A nanobody against a Flavobacteriaceae HPt domain

A histidine, set in a helix among lysines, marks the site we are looking at. It belongs to our target, an HPt domain-containing protein from Flavobacteriaceae, and around it lie aromatic and aliphatic side chains and several glutamates.

Here is the target: MEQPNLNYVHKLADGNTEFLNQFISIIKSEFPEENETYINAVNAKDNKASAEIVHKLKHKFNILGLEKAYGLAVTYEEQLLKGTYDLHTEFKLILEKITTYLKTI

And here is the starting nanobody: QVQLVESGGGLVQAGGSLRLSCAASGYTSDSYLMGWFRQAPGKEREGVAAMSLSGGGTLYADSVKGRFTISRDKGKNTVYLQMDSLKPEDTATYYCAALAPSSDFRARYQWGQGTQVTVSS

Here is the predicted structure of the unmutated complex.
């Protein structure tokens, strides 16, 4: 079972602690707003807005090392453009895992 | 995959300014972060500045805060580094970098070829 991690963030920071801390801070500030945007778009059944925010969220999955979650998000984005929300429950569980993880860092 | 082309390097006197540009093509809508690294001869590559392409958040190395500004032109998929109050210590090859997924869903750094910045005293 994959877990969120900072391996890619460390690679970007390349040993620069200040860069690392700022990058972590950006992730922590952006994710809650993106999460809220996702919930609102899905509740409104706005296919375009839902797909757009899933597109942004999958990048956070990638940077947090969630390879399987990234693949699910790619599929889900395509489904949302067609008005299919079948992956919502699984996607929401991934967002909750990230929310919990970001509190520990 | 993302292709990155840097421009704007050159020779400038201390205290002067330069503006670097990084034009991105390919899968730019998939990039999460774009930024600038630099490497002087005999030194390790270091991060200079970066910008989140999602929310627009910026980050800077301490050595350049207040002097360098990263910015973005969404319409042209271009990231800029405005470098003011340049010092001889800023002399380096400057590389544009992007964090983007590849065809196998893994995030990878993509690097430009670099542009030389030389600051004379």
């Amino acid at each position: 079972m994959e877990q969120p991690n900072l391996n890619y963030v460390h690679k970007l920071a390349d040993g620069n602690t200040e860069f690392l801390n700022q990058f972590i801070s950006i992730i922590k500030s952006e994710f809650p707003e993106e999460n809220e945007t996702y919930i609102n778009a899905v509740n409104a059944k706005d296919n375009k807005a839902s797909a757009e925010i899933v597109h942004k969220l999958k990048h956070k999955f990638n940077i947090l090392g969630l390879e399987k979650a990234y693949g699910l998000a790619v599929t889900y984005e395509e489904q949302l453009l067609k008005g299919t929300y079948d992956l919502h429950t699984e996607f929401k569980l991934i967002l909750e895992k990230i929310t919990t993880y970001l509190k520990t860092i | 995959q993302v292709q990155l082309v840097e421009s704007g390097g050159g020779l400038v006197q201390a205290g002067g300014s330069l503006r670097l540009s990084c034009a991105a093509s390919g899968y730019t809508s998939d990039s999460y972060l774009m930024g600038w690294f630099r490497q002087a001869p005999g030194k390790e590559r270091e991060g200079v500045a970066a910008m989140s392409l999602s929310g627009g958040g910026t980050l800077y190395a301490d050595s350049v805060k207040g002097r360098f500004t990263i910015s973005r032109d969404k319409g042209k998929n271009t990231v800029y580094l405005q470098m003011d109050s340049l010092k001889p210590e800023d002399t380096a090859t400057y590389y544009c970098a992007a964090l983007a997924p590849s065809s196998d869903f893994r995030a990878r750094y993509q690097w430009g070829q670099g542009t030389q910045v030389t600051v004379s005293s």

Each mutation's effect on binding is judged computationally, so structures and outcomes alike are computed, not measured. Numbering runs sequentially along each chain, without an antibody scheme. Each variant is compared with its parent, the best design up to that point.

1. If S29T and F105L are tested together, they should come out about level with the parent. In CDR1, the backbone of Ser29 hydrogen-bonds to the target's His55 and His59, and in CDR3, Phe105 rests against the target's Tyr70. Neither replacement keeps a steady contact, so the contacts don't explain the tie. We keep the starting design.

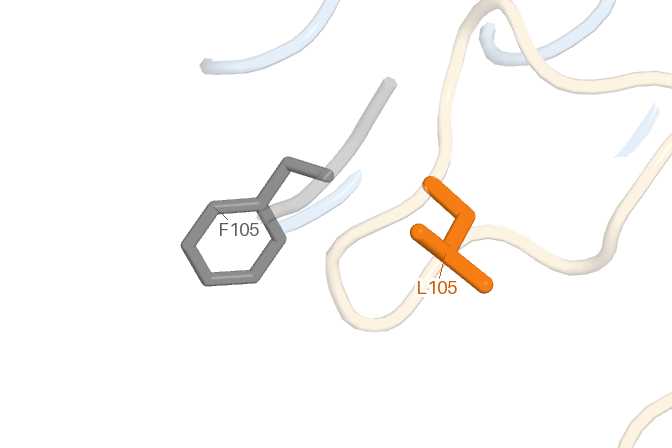
F105L, with the old binder laid onto the new pose, the old side chain gray and the new one orange; target residues, blue in these close-ups, are too distant to appear. In every panel, a dashed line is a polar contact in that particular model; the description keeps to bonds found in a majority of the models.

2. The modeled complex suggests that Y109W tightens binding. This CDR3 position lies against the target's Leu12 with either ring, and the binder's Leu99 now also reaches the target's Phe23. The larger indole probably covers the leucine's hydrophobic surface better. We carry Trp109 forward.

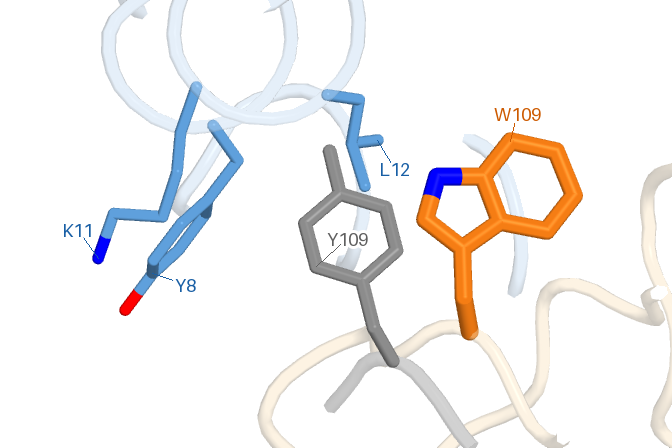
Y109W beside the target's Tyr8, Lys11 and Leu12.

3. Put simply, L59Y is predicted to make the binder stick less tightly. Leu59, in CDR2, nestles among the target's Phe19, Gln22, Phe23 and Ile26. Tyrosine keeps Phe19 and Gln22 but trades Phe23 and Ile26 for Glu18. A long, flat ring seems to fit this hydrophobic patch less well than a branched chain, and the parent stays.

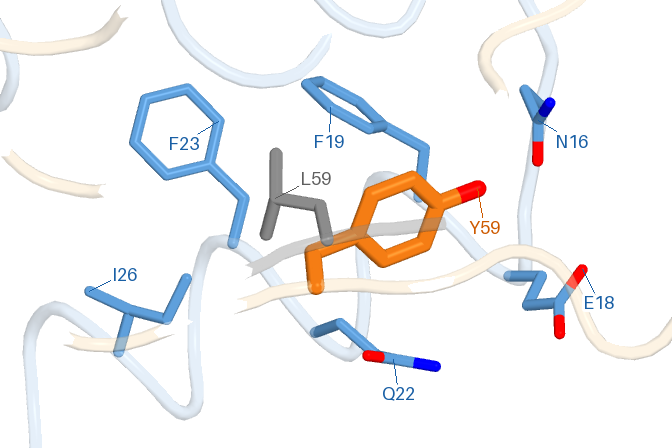
L59Y with the target's Glu18, Phe19, Gln22, Phe23 and Ile26.

4. If Y32L is tested, it should fall behind the parent. Tyr32, in CDR1, touches the target's Phe23, His59, Lys60 and Ile63 and hydrogen-bonds to its Glu30. Leucine keeps only His59 and Ile63, presumably because it lacks both the reach and the hydroxyl. We keep tyrosine.

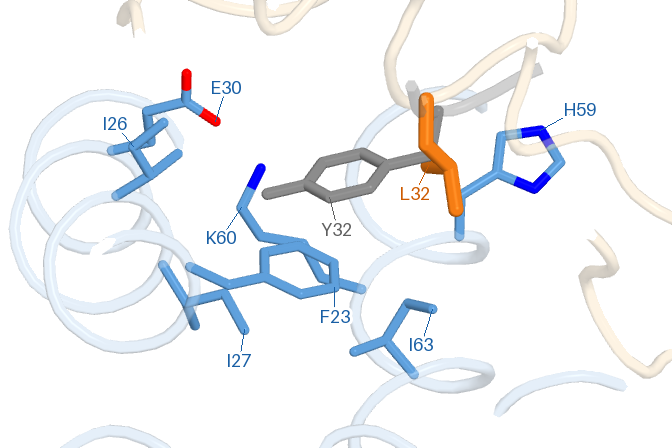
Y32L among the target's Phe23, Glu30, His59, Lys60 and Ile63.

5. The modeled complex suggests that A107P tightens binding a great deal. Ala107, in CDR3, makes a backbone hydrogen bond to the target's Asn62. Proline gives that up and settles against the target's Tyr8, Asn62 and Ile63. Its neighbors join in: the binder's Pro101 gains Asn62, and its Phe105 gains Tyr8 and Gly65. The ring probably adds nonpolar surface while holding the loop in a useful shape. This is our new parent.

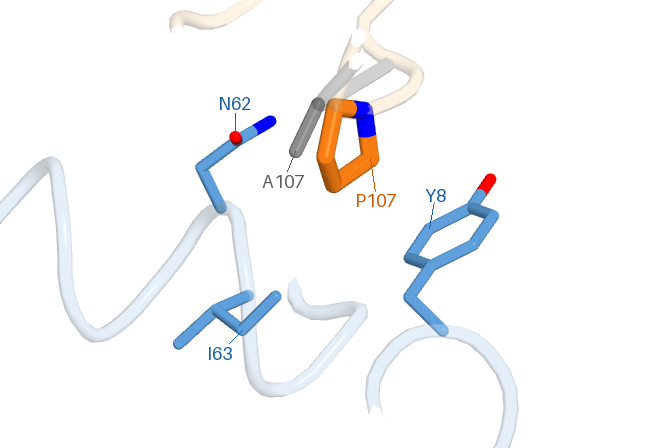
A107P with the target's Tyr8, Asn62 and Ile63.

6. Put simply, Y32L, now on the proline parent, is expected to make the binder stick far less tightly. Here Tyr32 lies against the target's His59 and Ile63 and hydrogen-bonds to its Asn62. Leucine keeps the packing but loses the bond. The polar partner differs from before, yet the likely lesson is the same: nonpolar contact alone is not enough here. The parent stays.

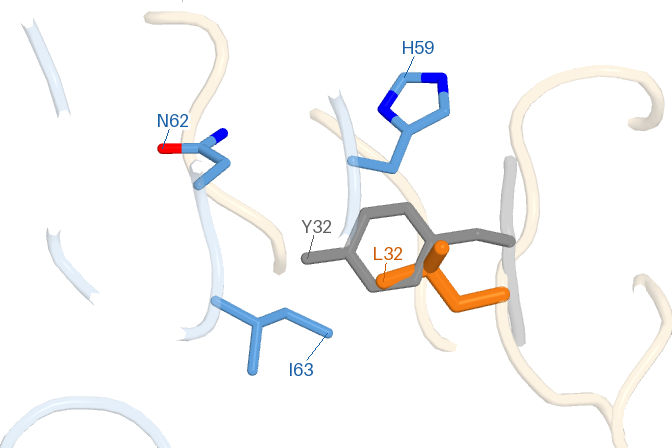
Y32L with the target's His59, Asn62 and Ile63.

7. If S54N and L59S are tested together, they should come out far behind the parent. Both sit in CDR2. Ser54 hydrogen-bonds to the target's Glu34, whereas asparagine leans on its Lys56 instead. Serine at 59 still touches the target's Gln22 and Ile26 but loses Phe19 and Phe23. Uncovering those rings could well be costly, but we cannot divide the blame between the mutations. Neither is kept.

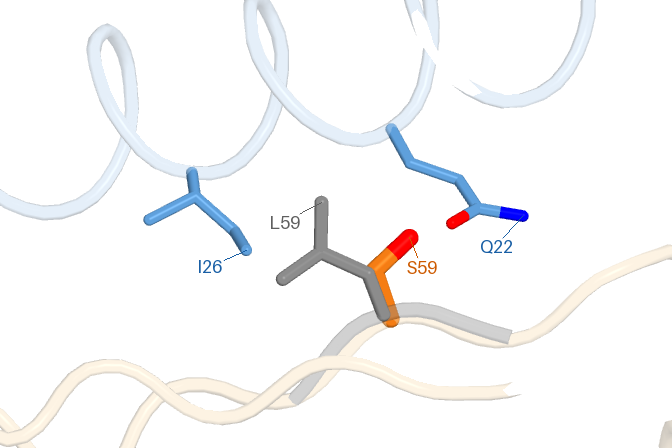
L59S with the target's Gln22 and Ile26, the old binder laid onto the new pose.

8. The modeled complex suggests that Y32D loosens binding sharply. Like tyrosine, aspartate hydrogen-bonds to the target's Asn62, and it adds a bond to His59. But it loses Ile63, the pose shifts, and the binder's Ser54 lets go of the target's Glu34. So polar bonds alone don't seem to suffice either, and we keep the tyrosine, which offers both ring and hydroxyl.

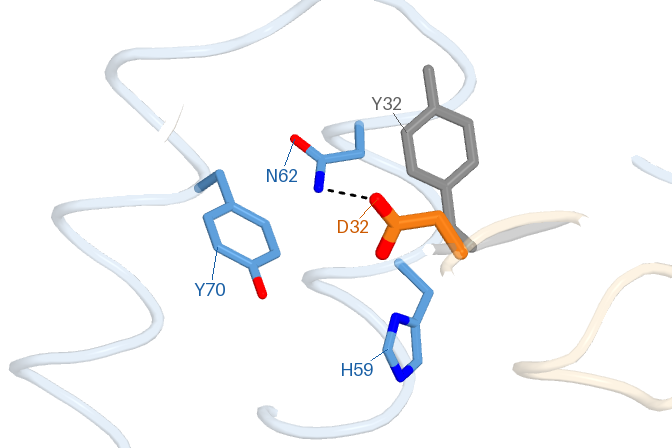
Y32D with the target's His59, Asn62 and Tyr70, the old binder laid onto the new pose.

9. Put simply, S54R is predicted to weaken the binder's hold. Serine's bond to the target's Glu34 goes, and arginine forms no salt bridge in its place. It lies along the target's Lys56, bonding to that residue's backbone, and brings its positive charge close to Lys60. That repulsion may be the cost. The parent stays.

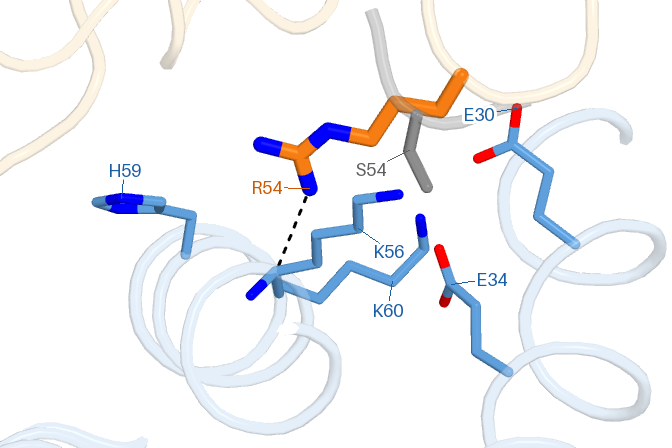
S54R with the target's Glu34, Lys56 and Lys60.

10. If S52D is tested, it should come out far behind the parent. Ser52, in CDR2, hydrogen-bonds to the target's Glu30. With aspartate, the model cannot place the binder with any confidence, so there are no new contacts to interpret. A carboxylate facing another carboxylate is the likely trouble, and we keep serine.

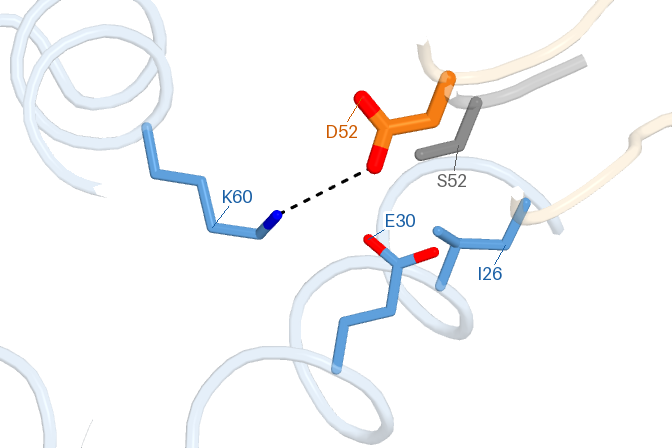
S52D near the target's Ile26, Glu30 and Lys60.

11. The modeled complex suggests that R106G and R108E together tighten binding. In CDR3, Arg106 rests on the target's Tyr8, while glycine only grazes Tyr8 and Asn62. Position 108 has no steady partner before or after. The contacts don't account for the gain; loop freedom or lower net charge might, and neither mutation can claim it alone. We carry both forward.

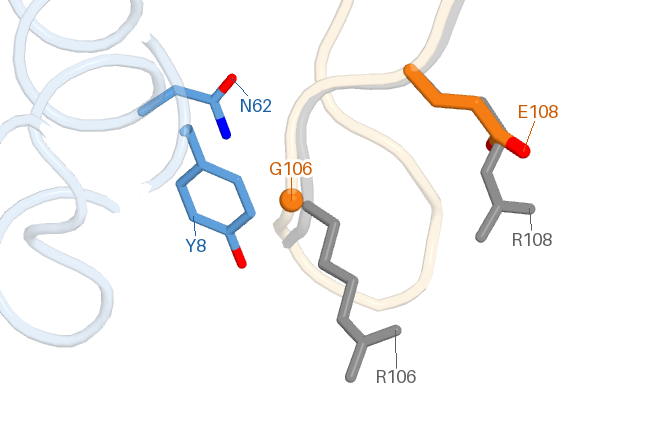
R106G and R108E, with the target's Tyr8 and Asn62.

12. Put simply, G106D is expected to make the binder stick less tightly. Glycine brushes the target's Tyr8 and Asn62, and aspartate brushes only Tyr8. So small a change explains little, though perhaps the loop prefers glycine's flexibility to a charged side chain with no partner. Glycine stays.

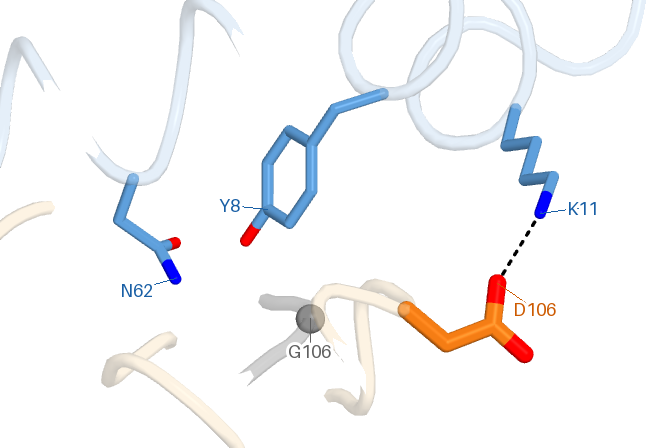
G106D near the target's Tyr8, Lys11 and Asn62.

13. If S54I is tested, it should finish roughly even with the parent. Isoleucine gives up serine's bond to the target's Glu34 and rests against its Glu30 and His59. Meanwhile the binder's Tyr32 switches its hydrogen bonding from the target's Asn62 to Glu30 and Lys60. The Glu34 bond therefore looks replaceable, given compensating contacts. With no gain, we keep serine.

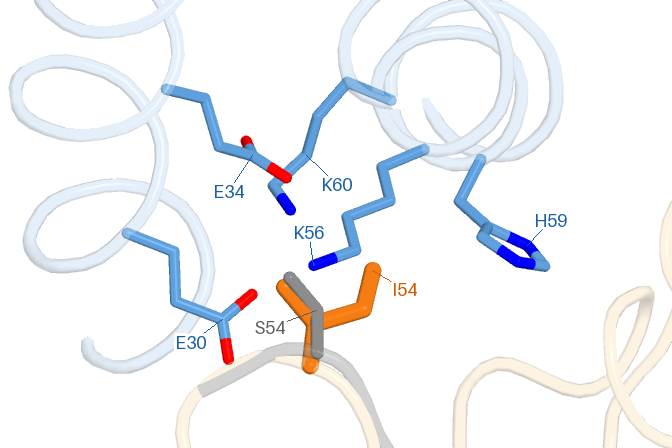
S54I with the target's Glu30, Glu34 and His59.

14. The modeled complex suggests that W109V loosens binding considerably. Valine still touches the target's Leu12, as tryptophan does, while the binder's Tyr32 loses the target's Asn62. Tryptophan beats tyrosine here too, so what probably matters is how much surface the side chain covers. Tryptophan stays.

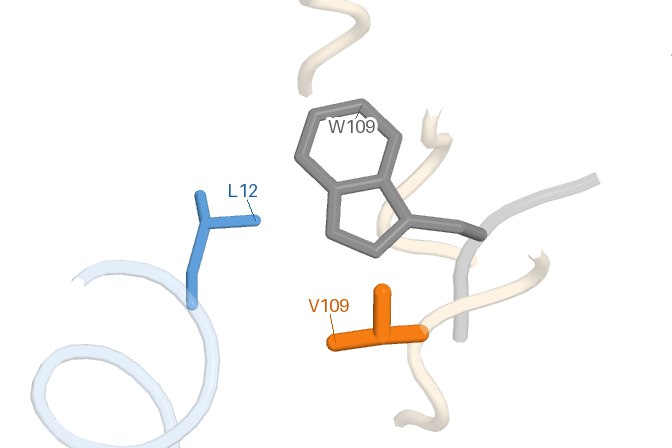
W109V against the target's Leu12.

15. Put simply, P101L is predicted to make the binder stick much less tightly. Pro101, in CDR3, sits against the target's His59, Asn62 and Tyr70. Leucine trades Tyr70 for Ile63, and the binder's Tyr32 again parts from Asn62. Losing the aromatic contact, proline's restraint on the loop, or both may be responsible. We keep proline.

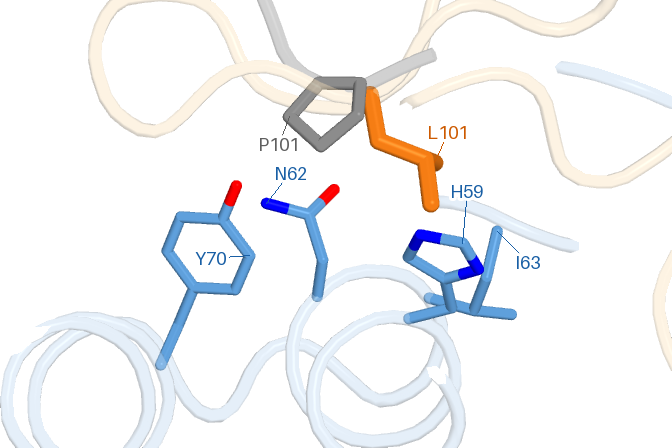
P101L with the target's His59, Asn62, Ile63 and Tyr70.

16. If S52T is tested, it should trail the parent. Threonine preserves serine's hydrogen bond to the target's Glu30 and also presses against that residue, but the backbone of the binder's Gly55 loses its own bond to Glu30. The extra methyl group may crowd this loop, so serine stays.

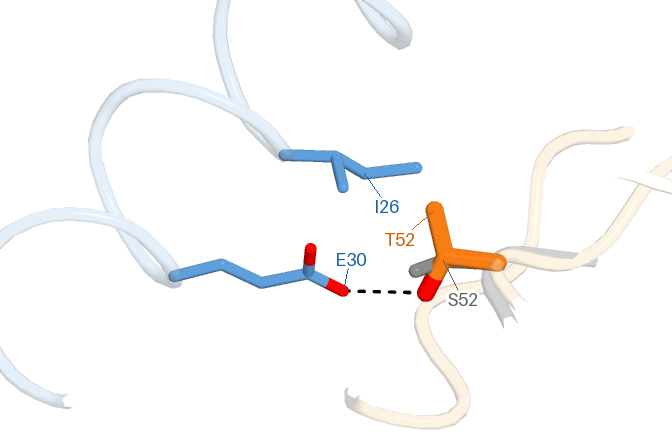
S52T with the target's Ile26 and Glu30.

That leaves variant 11 as the best design overall, carrying Y109W, A107P, R106G and R108E, all in CDR3. Its interface is modeled with confidence, and it is predicted to bind far better than the starting nanobody.

Here is its sequence: QVQLVESGGGLVQAGGSLRLSCAASGYTSDSYLMGWFRQAPGKEREGVAAMSLSGGGTLYADSVKGRFTISRDKGKNTVYLQMDSLKPEDTATYYCAALAPSSDFGPEWQWGQGTQVTVSS

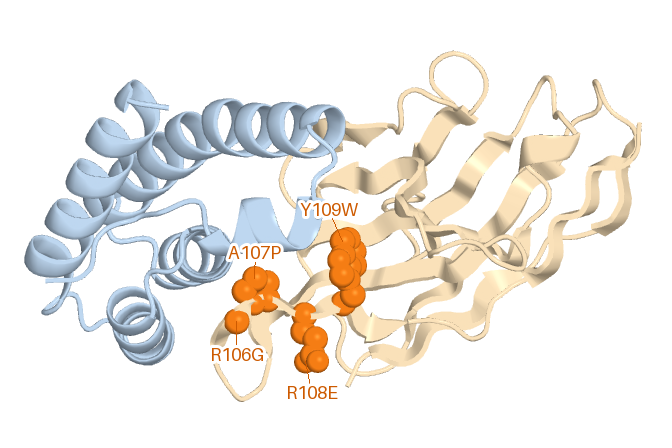
The whole final complex, with the target pale blue, the binder pale orange and the side chains that differ from the start as orange spheres.

So what does this target want? The predictions favor a CDR3 that lays rings over its surface: tryptophan at 109 on the target's Leu12, proline at 107 among its Tyr8, Asn62 and Ile63, and proline at 101 by its His59, Asn62 and Tyr70. The binder's Phe105 also makes broad contact, though its replacement was tolerated in an early double mutation. Glycine at 106 and glutamate at 108 are favored as a pair.

In CDR1, the predictions favor tyrosine at 32, combining packing on the target's His59 and Ile63 with a hydrogen bond. In CDR2, they favor leucine at 59 over the target's Phe23 and Ile26, and a small, neutral serine at 52 facing its Glu30. Position 54 accepts serine or isoleucine.

They warn against shrinking the binder's side chains at 32 or 109, adding bulk at 52 or 59, swapping its Pro101 for leucine, and putting aspartate at 106. They also disfavor like charges, whether an acid facing the target's Glu30 or an arginine beside its Lys60.